The target was the core-binding (CB) domain-containing protein from Cyanophyceae.

Target sequence: MSEFEKEVAKIEKYNQPLLDGFKVWLEKANLSAKTIKMHITNIEFFAEYLVYYEPLQKLDEADEQDVSSFLIDWFPRKALWASESSTKSYMTSFKKFFSYMVETDKISPDIEAEVKDTLKEYKDDFLDAVSE

Starting binder sequence: SKSNDENYTPKEAEHLFKFMLRFLKKHDKELAKELEKFPGMSKEEKLKFAVEFHKKFHKKAKDDPDASPMAEVLAEDSLSVLKFIAENQ

The two are predicted to dock like this:
């Protein structure tokens, strides 16, 4: 196993309890199974983005700059299926995920606040990025 | 307005090759076995492989309704990543 494969596997193992906890947290919110699967899939895709380029990042190391770079640049360029609808879906998933992470003491409340502020301030820019 | 014009350094291209291989080992072992042969190919074989592998990967990603969102991303990038490696080895 290459050094890269070892590092990514380590990050994936680290992230899995965070994703499992997020699923449980979403279930407590009385969301449909389909909606829960959508949020999990969205955050899993973001986790894969965090290791798509160096430096490799764990889910609890992501901040508003990573969310913004995903929504304004990487997602519109790389996801041929990207749309305003899917962008809104990702924005919702980010709000929920970072709230879960604060509630379970995985990240600072300041990081959640910056993510939510970024999503609110740049919403139209994110939607424009996937529009023609 | 999506783009497939990634500018790579050799280190970035090698990183993305390894990322793609790791993804395929988990999601499509047959494609993973094909991709594992790429480093041992000649330059001409690599360039031909890049085109054919891209077509195959893209079709499989599109045809699978349960495919990860990353599958289409990597299928699109596979052509440029493999061509870059072939041209810069």
């Amino acid at each position: 196993m290459s050094e890269f494969e070892k590092e990514v596997a380590k990050i994936e193992k680290y992230n899995q309890p965070l994703l499992d906890g997020f699923k449980v947290w979403l279930e407590k919110a009385n969301l449909s199974a389909k909606t829960i699967k959508m949020h999990i899939t969205n955050i899993e895709f973001f986790a894969e983005y965090l290791v798509y380029y160096e430096p490799l990042q764990k889910l609890d190391e992501a901040d508003e700059q990573d969310v913004s770079s995903f929504l304004i640049d990487w997602f519109p360029r790389k996801a041929l299926w990207a749309s305003e609808s899917s962008t809104k879906s990702y924005m919702t998933s980010f709000k929920k995920f970072f709230s879960y992470m604060v509630e379970t003491d995985k990240i600072s409340p300041d990081i959640e606040a910056e993510v939510k502020d970024t999503l609110k301030e740049y919403k139209d820019d994110f939607l424009d990025a996937v529009s023609e | 307005s999506k783009s497939n014009d990634e500018n790579y350094t050799p280190k970035e291209a090698e990183h993305l090759f390894k990322f793609m291989l790791r993804f395929l080992k988990k999601h499509d072992k047959e494609l993973a076995k094909e991709l594992e042969k790429f480093p041992g190919m000649s330059k001409e074989e690599k360039l031909k492989f890049a085109v054919e592998f891209h077509k195959k990967f893209h079709k499989k990603a599109k045809d699978d309704p349960d495919a990860s969102p990353m599958a289409e991303v990597l299928a699109e990038d596979s052509l440029s990543v493999l061509k870059f490696i072939a041209e810069n080895q």

All structures described here were computed predictions, and every outcome was judged from the modelled interface rather than measured.

The first design put lysine in place of Phe19 in the starting binder, which served as the template, and was predicted to be severely deleterious. From binder helix 1, the phenylalanine had packed against the target's Phe4, Val51 and Tyr52. The lysine variant could not be placed reliably on the target, so its contacts were unknown, but a charged amine was probably a poor replacement for a ring on this hydrophobic patch.

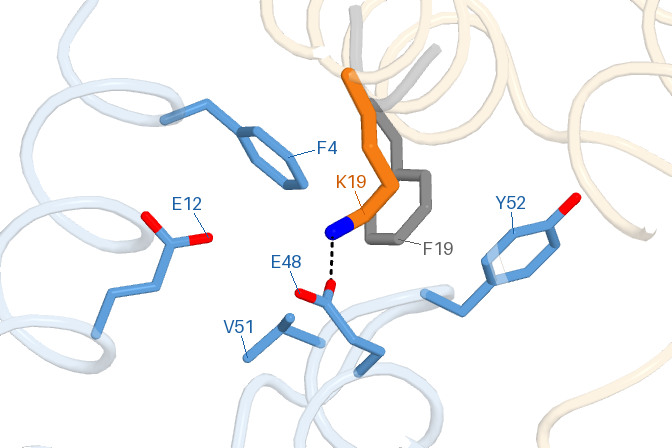
Lysine in place of Phe19 near target Phe4, Val51 and Tyr52, with the old side chain gray, the new one orange and target residues blue. Each close-up shows one of several predicted models, with close polar atoms joined by dashes; some don't hold up in repeat predictions, and the text doesn't count them.

With glutamine in place of Leu74, in helix 4, the binder was predicted to bind worse. Leucine had rested against target Tyr52, whereas glutamine only grazed it, suggesting that the ring preferred a nonpolar neighbor to an amide. A salt bridge from binder Glu6 to target Lys78 also disappeared.

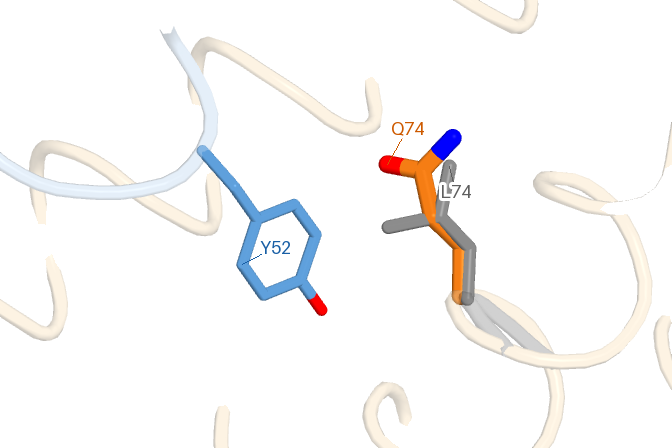
Glutamine in place of Leu74, beside target Tyr52.

Phenylalanine in place of His15 underperformed badly in silico. This helix 1 histidine had done two jobs, packing against target Phe4 and Tyr53 while hydrogen bonding to the target backbone at Val51 and Tyr52. No trustworthy complex emerged for the variant. Phenylalanine offers a ring but no nitrogens, so the missing hydrogen bonding was a likely cause.

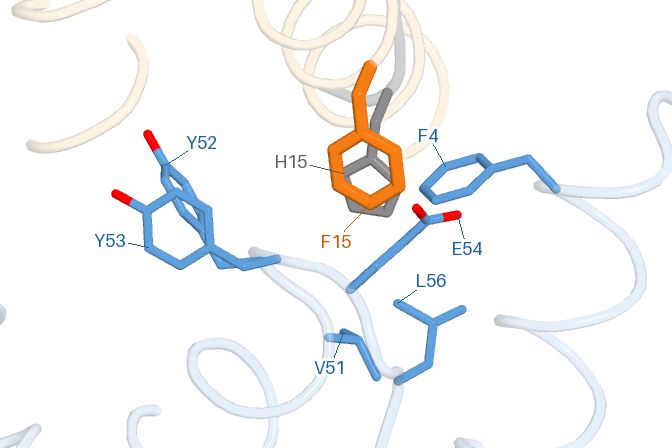
Phenylalanine in place of His15, with target Phe4, Val51, Tyr52 and Tyr53.

One position along, histidine in place of Leu16 was predicted to be neutral. Leucine had lain against target Tyr52, and histidine kept that contact while also reaching Tyr53. Binder Met70, however, lost its packing with Tyr52. Gain and loss may have cancelled, and the template stayed as it was.

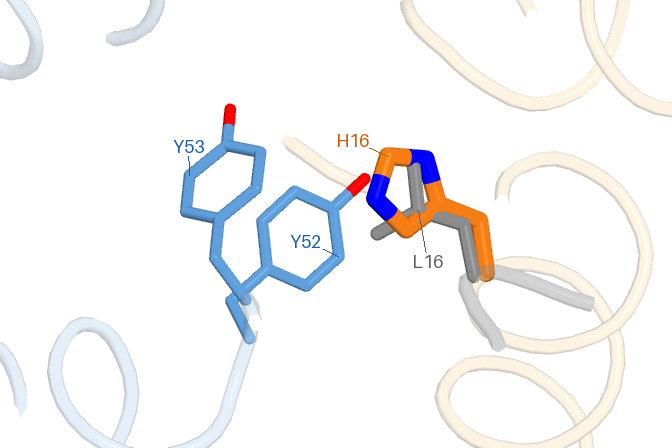
Histidine in place of Leu16, alongside target Tyr52 and Tyr53.

Arginine in place of Phe19 was predicted to be highly damaging. The arginine formed a salt bridge with target Glu48 but gave up the packing against Phe4, Val51 and Tyr52, and binder Glu6 lost its bridge to target Lys78. Together with the lysine result, this suggested that position 19 needed hydrophobic bulk, for which an ion pair was no substitute.

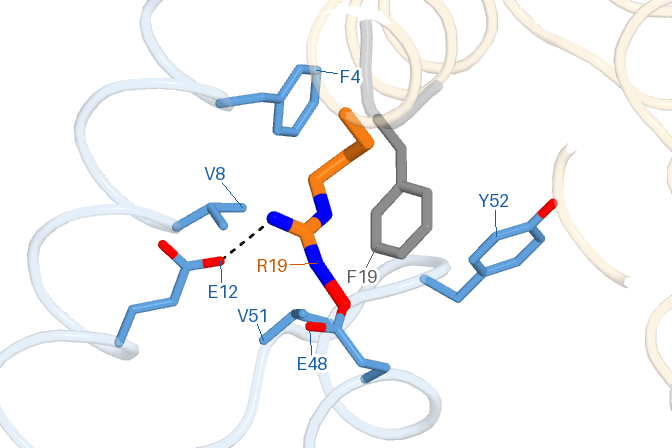
Arginine in place of Phe19, among target Phe4, Glu48, Val51 and Tyr52.

A design combining tryptophan in place of Glu6 with isoleucine in place of His15 was predicted to bind far worse. Glu6, in the binder's N-terminal loop, had paired with target Arg77 and Lys78. The modelled arrangement was too uncertain to read new contacts from, but tryptophan cannot make those salt bridges, nor can an isoleucine side chain supply histidine's hydrogen bonds. The two effects could not be separated.

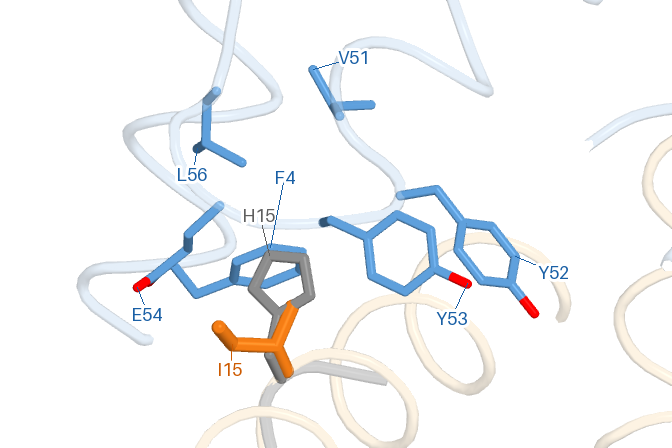
Isoleucine in place of His15, laid onto the template's pose near target Phe4, Val51, Tyr52 and Tyr53.

Leucine in place of Lys2, together with leucine in place of His15, underperformed the template in silico. Position 2 was peripheral: lysine had skimmed the target around Arg77 and Leu80, and leucine merely brushed Arg77. Leu15 packed against target Phe4 and Glu54 but lacked the backbone hydrogen bonds. Elsewhere, binder Lys18 gained contact with target Ser2, and binder Lys25 lost its salt bridge to target Glu5. The result fitted a need for hydrogen bonding at position 15, though it did not isolate that cause.

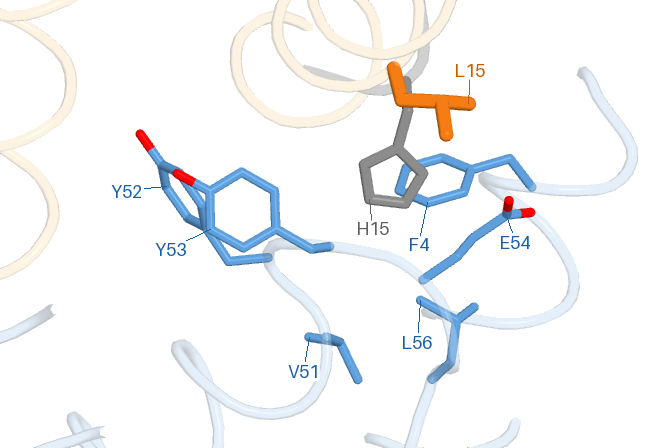
Leucine in place of His15, with target Phe4, Val51, Tyr52 and Glu54.

Lysine in place of His58 was predicted to be tolerated, without any advantage. Neither side chain at this helix 3 position made a consistent contact with the target, which probably explained the indifference. Binder Glu6 lost its salt bridge to target Arg77 at no evident cost.

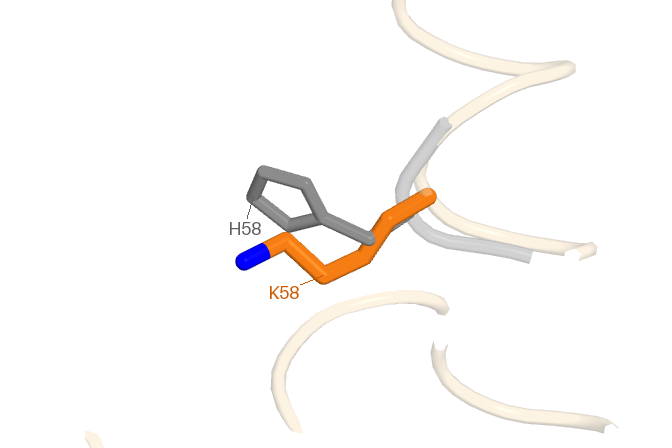
Lysine in place of His58, with no target residue close enough to be drawn.

Proline in place of Leu16 and tyrosine in place of Glu72 were jointly predicted to be deleterious. In helix 4, Tyr72 packed against target Trp81, which the glutamate had scarcely reached. Pro16, though, lost leucine's contact with target Tyr52, and binder Glu6 no longer paired with target Arg77 or Lys78. Proline lacks the backbone amide hydrogen that a helix relies on, so a disturbed helix 1 may have outweighed the new aromatic contact.

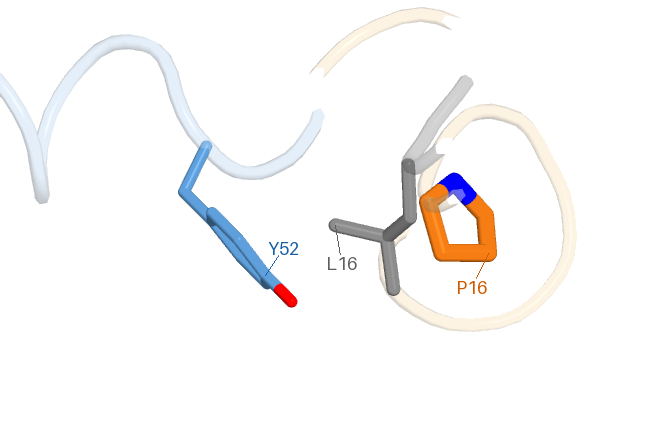
Proline in place of Leu16, near target Tyr52.

The design with tryptophan in place of Pro69 and histidine in place of Met70 underperformed by a wide margin in silico. Both original residues had fitted helix 4 against a largely aromatic target surface, Pro69 meeting Thr41, Phe45 and Trp81, and Met70 meeting Phe45, Glu48, Tyr52 and Trp74. The variant had no dependable docking geometry. Excess bulk at 69, a rigid polar ring at 70, or both could have spoiled the fit.

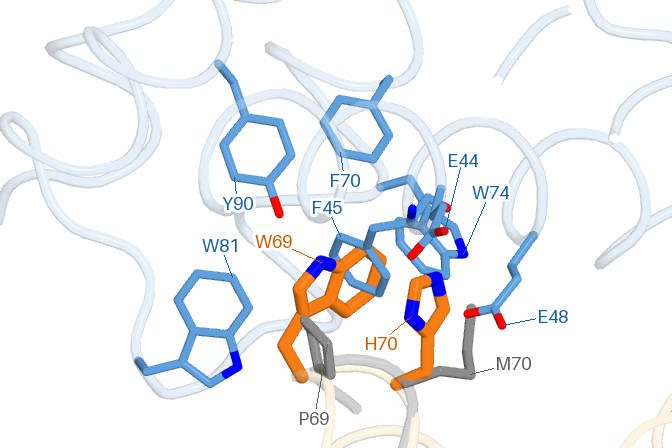
Tryptophan in place of Pro69 and histidine in place of Met70, laid onto the template's pose by target Phe45, Glu48, Trp74 and Trp81.

Histidine in place of Arg22, in helix 1, was predicted to be beneficial. Arginine had touched target Val8 and formed a salt bridge with Glu12. Histidine packed against Val8, Ala9 and Glu12 and held the glutamate through a hydrogen bond instead. A compact ring apparently sat more snugly on this target helix while still satisfying the carboxylate. This design became the template.

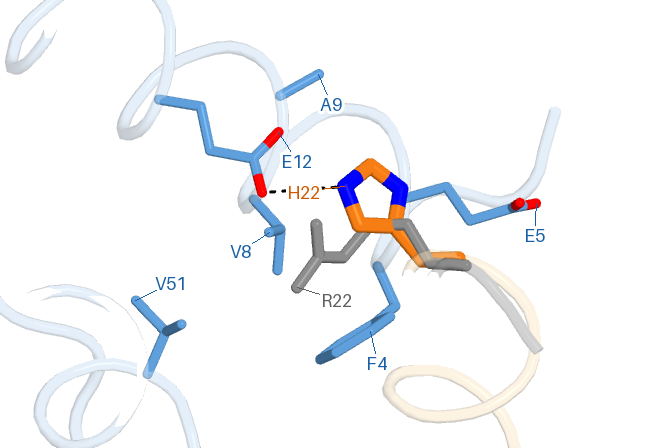
Histidine in place of Arg22, facing target Val8, Ala9 and Glu12.

On that template, glycine in place of His22 with tryptophan in place of Glu76 was predicted to bind worse. Glycine surrendered the ring's packing and hydrogen bond, leaving only a glancing approach to target Glu5. In helix 4, Trp76 lay against target Leu80 as the glutamate had, and binder His15 added a contact with target Glu54. The missing side chain at 22 seemed the likelier cause, although neither substitution was tried alone.

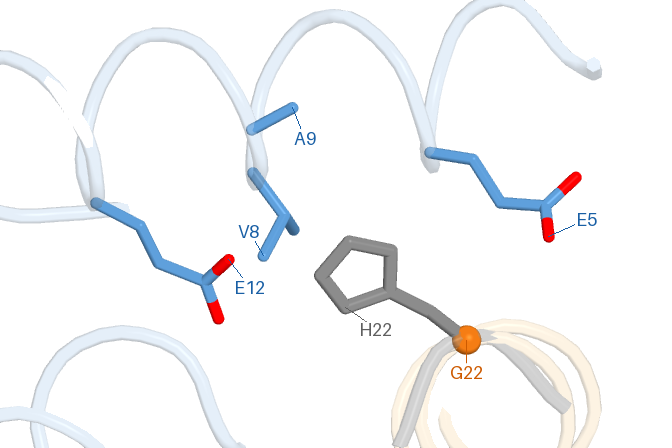
Glycine in place of His22, opposite target Glu5, Val8, Ala9 and Glu12.

Pairing glycine in place of Glu6 with tyrosine in place of His22 was predicted to be neutral. Tyrosine reproduced histidine's contacts, including the hydrogen bond to target Glu12, and extended to target Glu5. Binder His15 and Lys25 gained packing with target Glu54 and Glu5, respectively, while Gly6 gave up the salt bridges to target Arg77 and Lys78. Either hydrogen-bonding ring seemed acceptable at 22, though opposing effects could have been hidden in the pair. Neither substitution was kept.

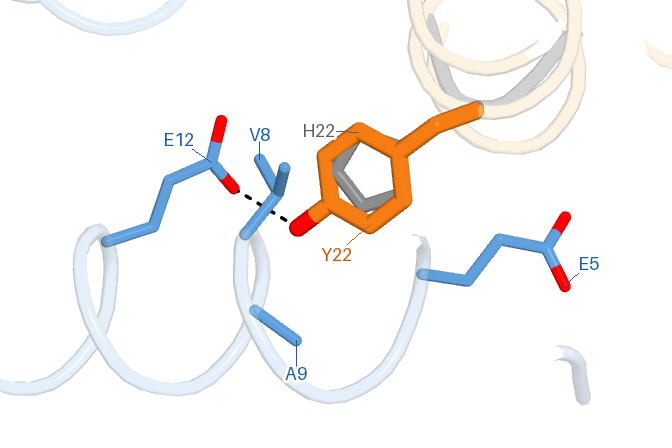
Tyrosine in place of His22, with target Glu5, Val8, Ala9 and Glu12.

Tyrosine in place of Lys18 outperformed the template in silico. Where the helix 1 lysine had met only target Phe4, tyrosine spread across Ser2, Phe4 and Glu5, and its broad ring plausibly covered this end of the target better. Other binder contacts shifted too: Lys2, Glu14 and His15 picked up target Arg77, Phe4 and Leu56, respectively, while His15 left target Tyr53 and Phe19 left target Phe4. Tyr18 joined His22 in the template.

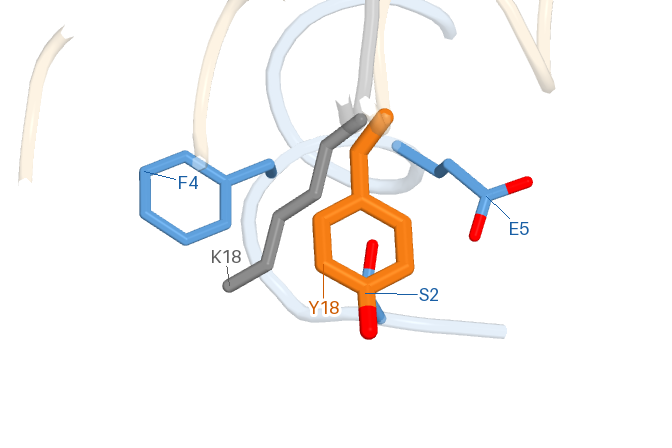
Tyrosine in place of Lys18, against target Ser2, Phe4 and Glu5.

Threonine in place of Lys25 plus serine in place of Asp77 was predicted to be damaging. In helix 1, Lys25 had formed a salt bridge with target Glu5, and threonine found no lasting partner. In helix 4, Asp77 had hydrogen bonded to target Tyr52 and paired with Lys78, both of which serine hardly reached. Packing of binder His15 with target Leu56, and of binder Leu74 with target Tyr52, also lapsed. The shorter, uncharged side chains probably sacrificed useful charge pairing, though the share of each was unclear.

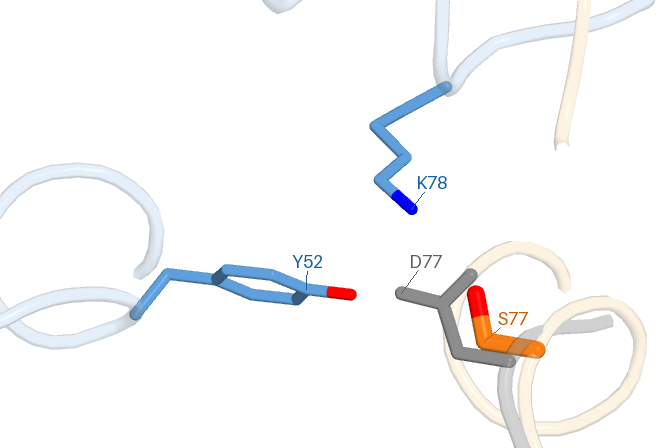
Serine in place of Asp77, near target Tyr52 and Lys78.

With arginine in place of Lys11 and histidine in place of Glu72, the binder was predicted to bind better. Lys11, in helix 1, had paired with target Glu54 in the starting design, but in this template it only skirted Glu54 and Phe4. Arginine made that salt bridge and packed against Phe4, as its long chain and flat guanidinium group allow. His72 settled against target Trp81, where glutamate had made only marginal contact. Either substitution or both could have supplied the gain, and both entered the template.

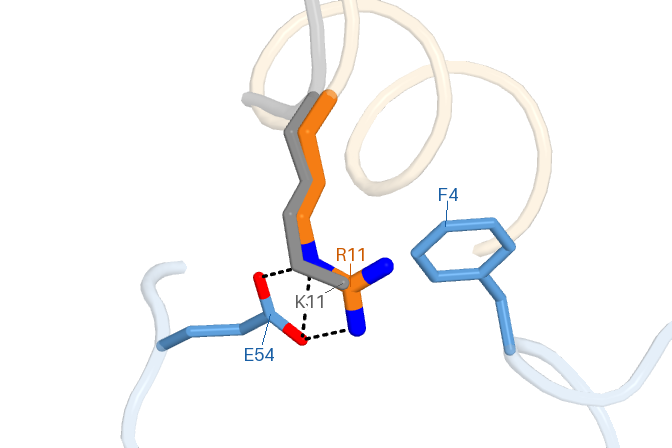
Arginine in place of Lys11, with target Phe4 and Glu54.

Tryptophan in place of Val73 was predicted to be strongly deleterious. From helix 4, valine had nestled among target Phe45, Tyr52, Trp74, Lys78 and Trp81. Tryptophan lost Phe45 and Trp81, reached Arg77 and Ala79 instead, and added a hydrogen bond to Tyr52, while binder Asp5 gained a salt bridge with target Lys78. The indole was probably too large for valine's niche, and the new contacts did not compensate.

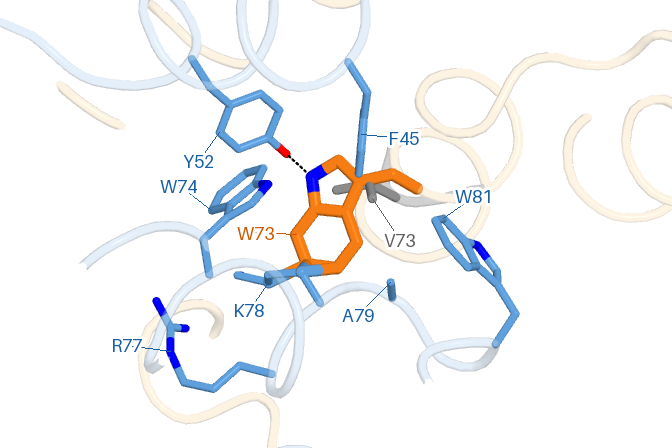
Tryptophan in place of Val73, among target Phe45, Tyr52, Trp74, Lys78 and Trp81.

Lysine in place of Glu14 was predicted to be tolerated, leaving the template unchanged. Both side chains packed from helix 1 against target Phe4, and binder Arg11 added packing with target Glu54. Since reversing the charge made little difference, the contact at 14 probably depended on the aliphatic part of the side chain.

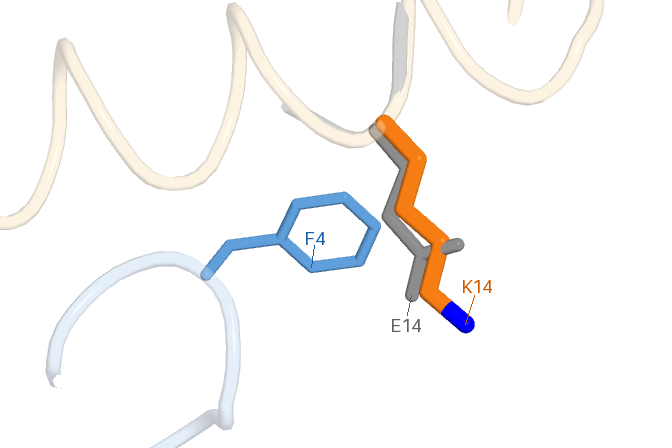
Lysine in place of Glu14, beside target Phe4.

Leucine in place of Phe23 was predicted to be neutral and was not carried forward. Either residue at this helix 1 position lay at the fringe of target Glu48. Binder Ser1 gained a backbone hydrogen bond with target Arg77, and binder Arg11 and Phe19 gained packing with target Glu54 and Glu48, respectively, while binder Val73 lost target Tyr52. These shifts had no clear net effect.

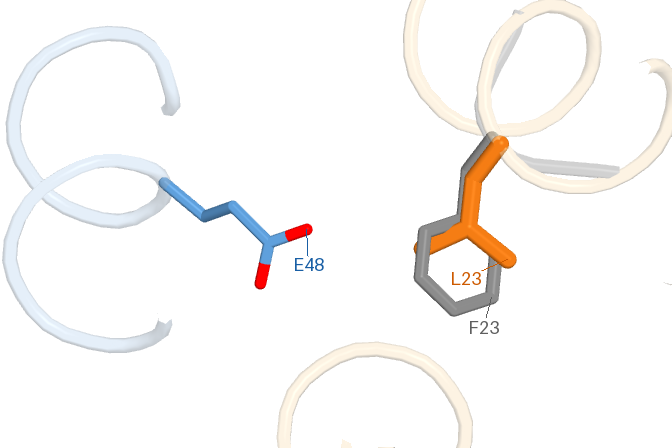
Leucine in place of Phe23, near target Glu48.

The best design overall carried Arg11, Tyr18, His22 and His72. Its interface was modelled with confidence, and it was predicted to bind far better than the starting binder.

Final binder sequence: SKSNDENYTPREAEHLFYFMLHFLKKHDKELAKELEKFPGMSKEEKLKFAVEFHKKFHKKAKDDPDASPMAHVLAEDSLSVLKFIAENQ

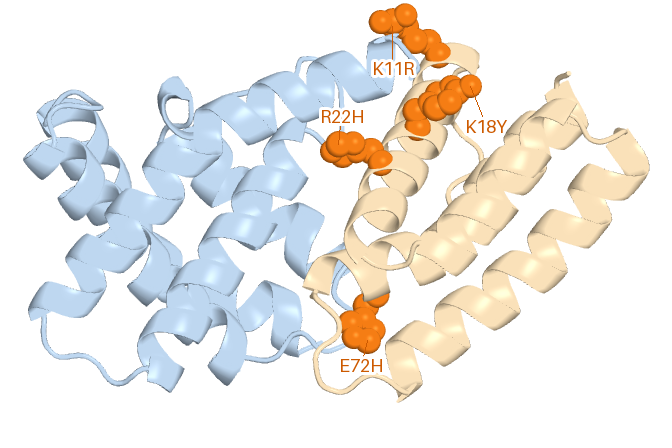
The whole final complex, with the target pale blue, the binder pale orange and the side chains that differ from the start as orange spheres.

The predictions favored a binder that gripped this target with helices 1 and 4, which converged on target Tyr52. On helix 1, they favored a hydrophobic ring at 19 and histidine at 15, where it could hydrogen bond to the target backbone, with leucine or histidine acceptable at 16. Tyrosine was preferred to lysine at 18, over target Phe4, and position 22 suited a ring able to hydrogen bond to target Glu12, either histidine or possibly tyrosine.

On helix 4, they favored modestly sized nonpolar side chains against the target's aromatic residues: Pro69, Met70, Val73 and Leu74. Around this core, the preferred designs matched binder Arg11, Lys25 and Asp77 to target Glu54, Glu5 and Lys78, respectively, and set His72 against target Trp81, although these positions, like 69 and 70, were only changed in pairs. Binder Lys26 also paired with target Glu12 but was never varied, while positions 14, 23 and 58 accepted the substitutions tried.

The predictions argued against a positive charge at 19, a purely hydrophobic side chain at 15, a bulky ring at 73 and a polar amide at 74. Less directly, they disfavored proline at 16, glycine at 22, and tryptophan at 69 combined with histidine at 70.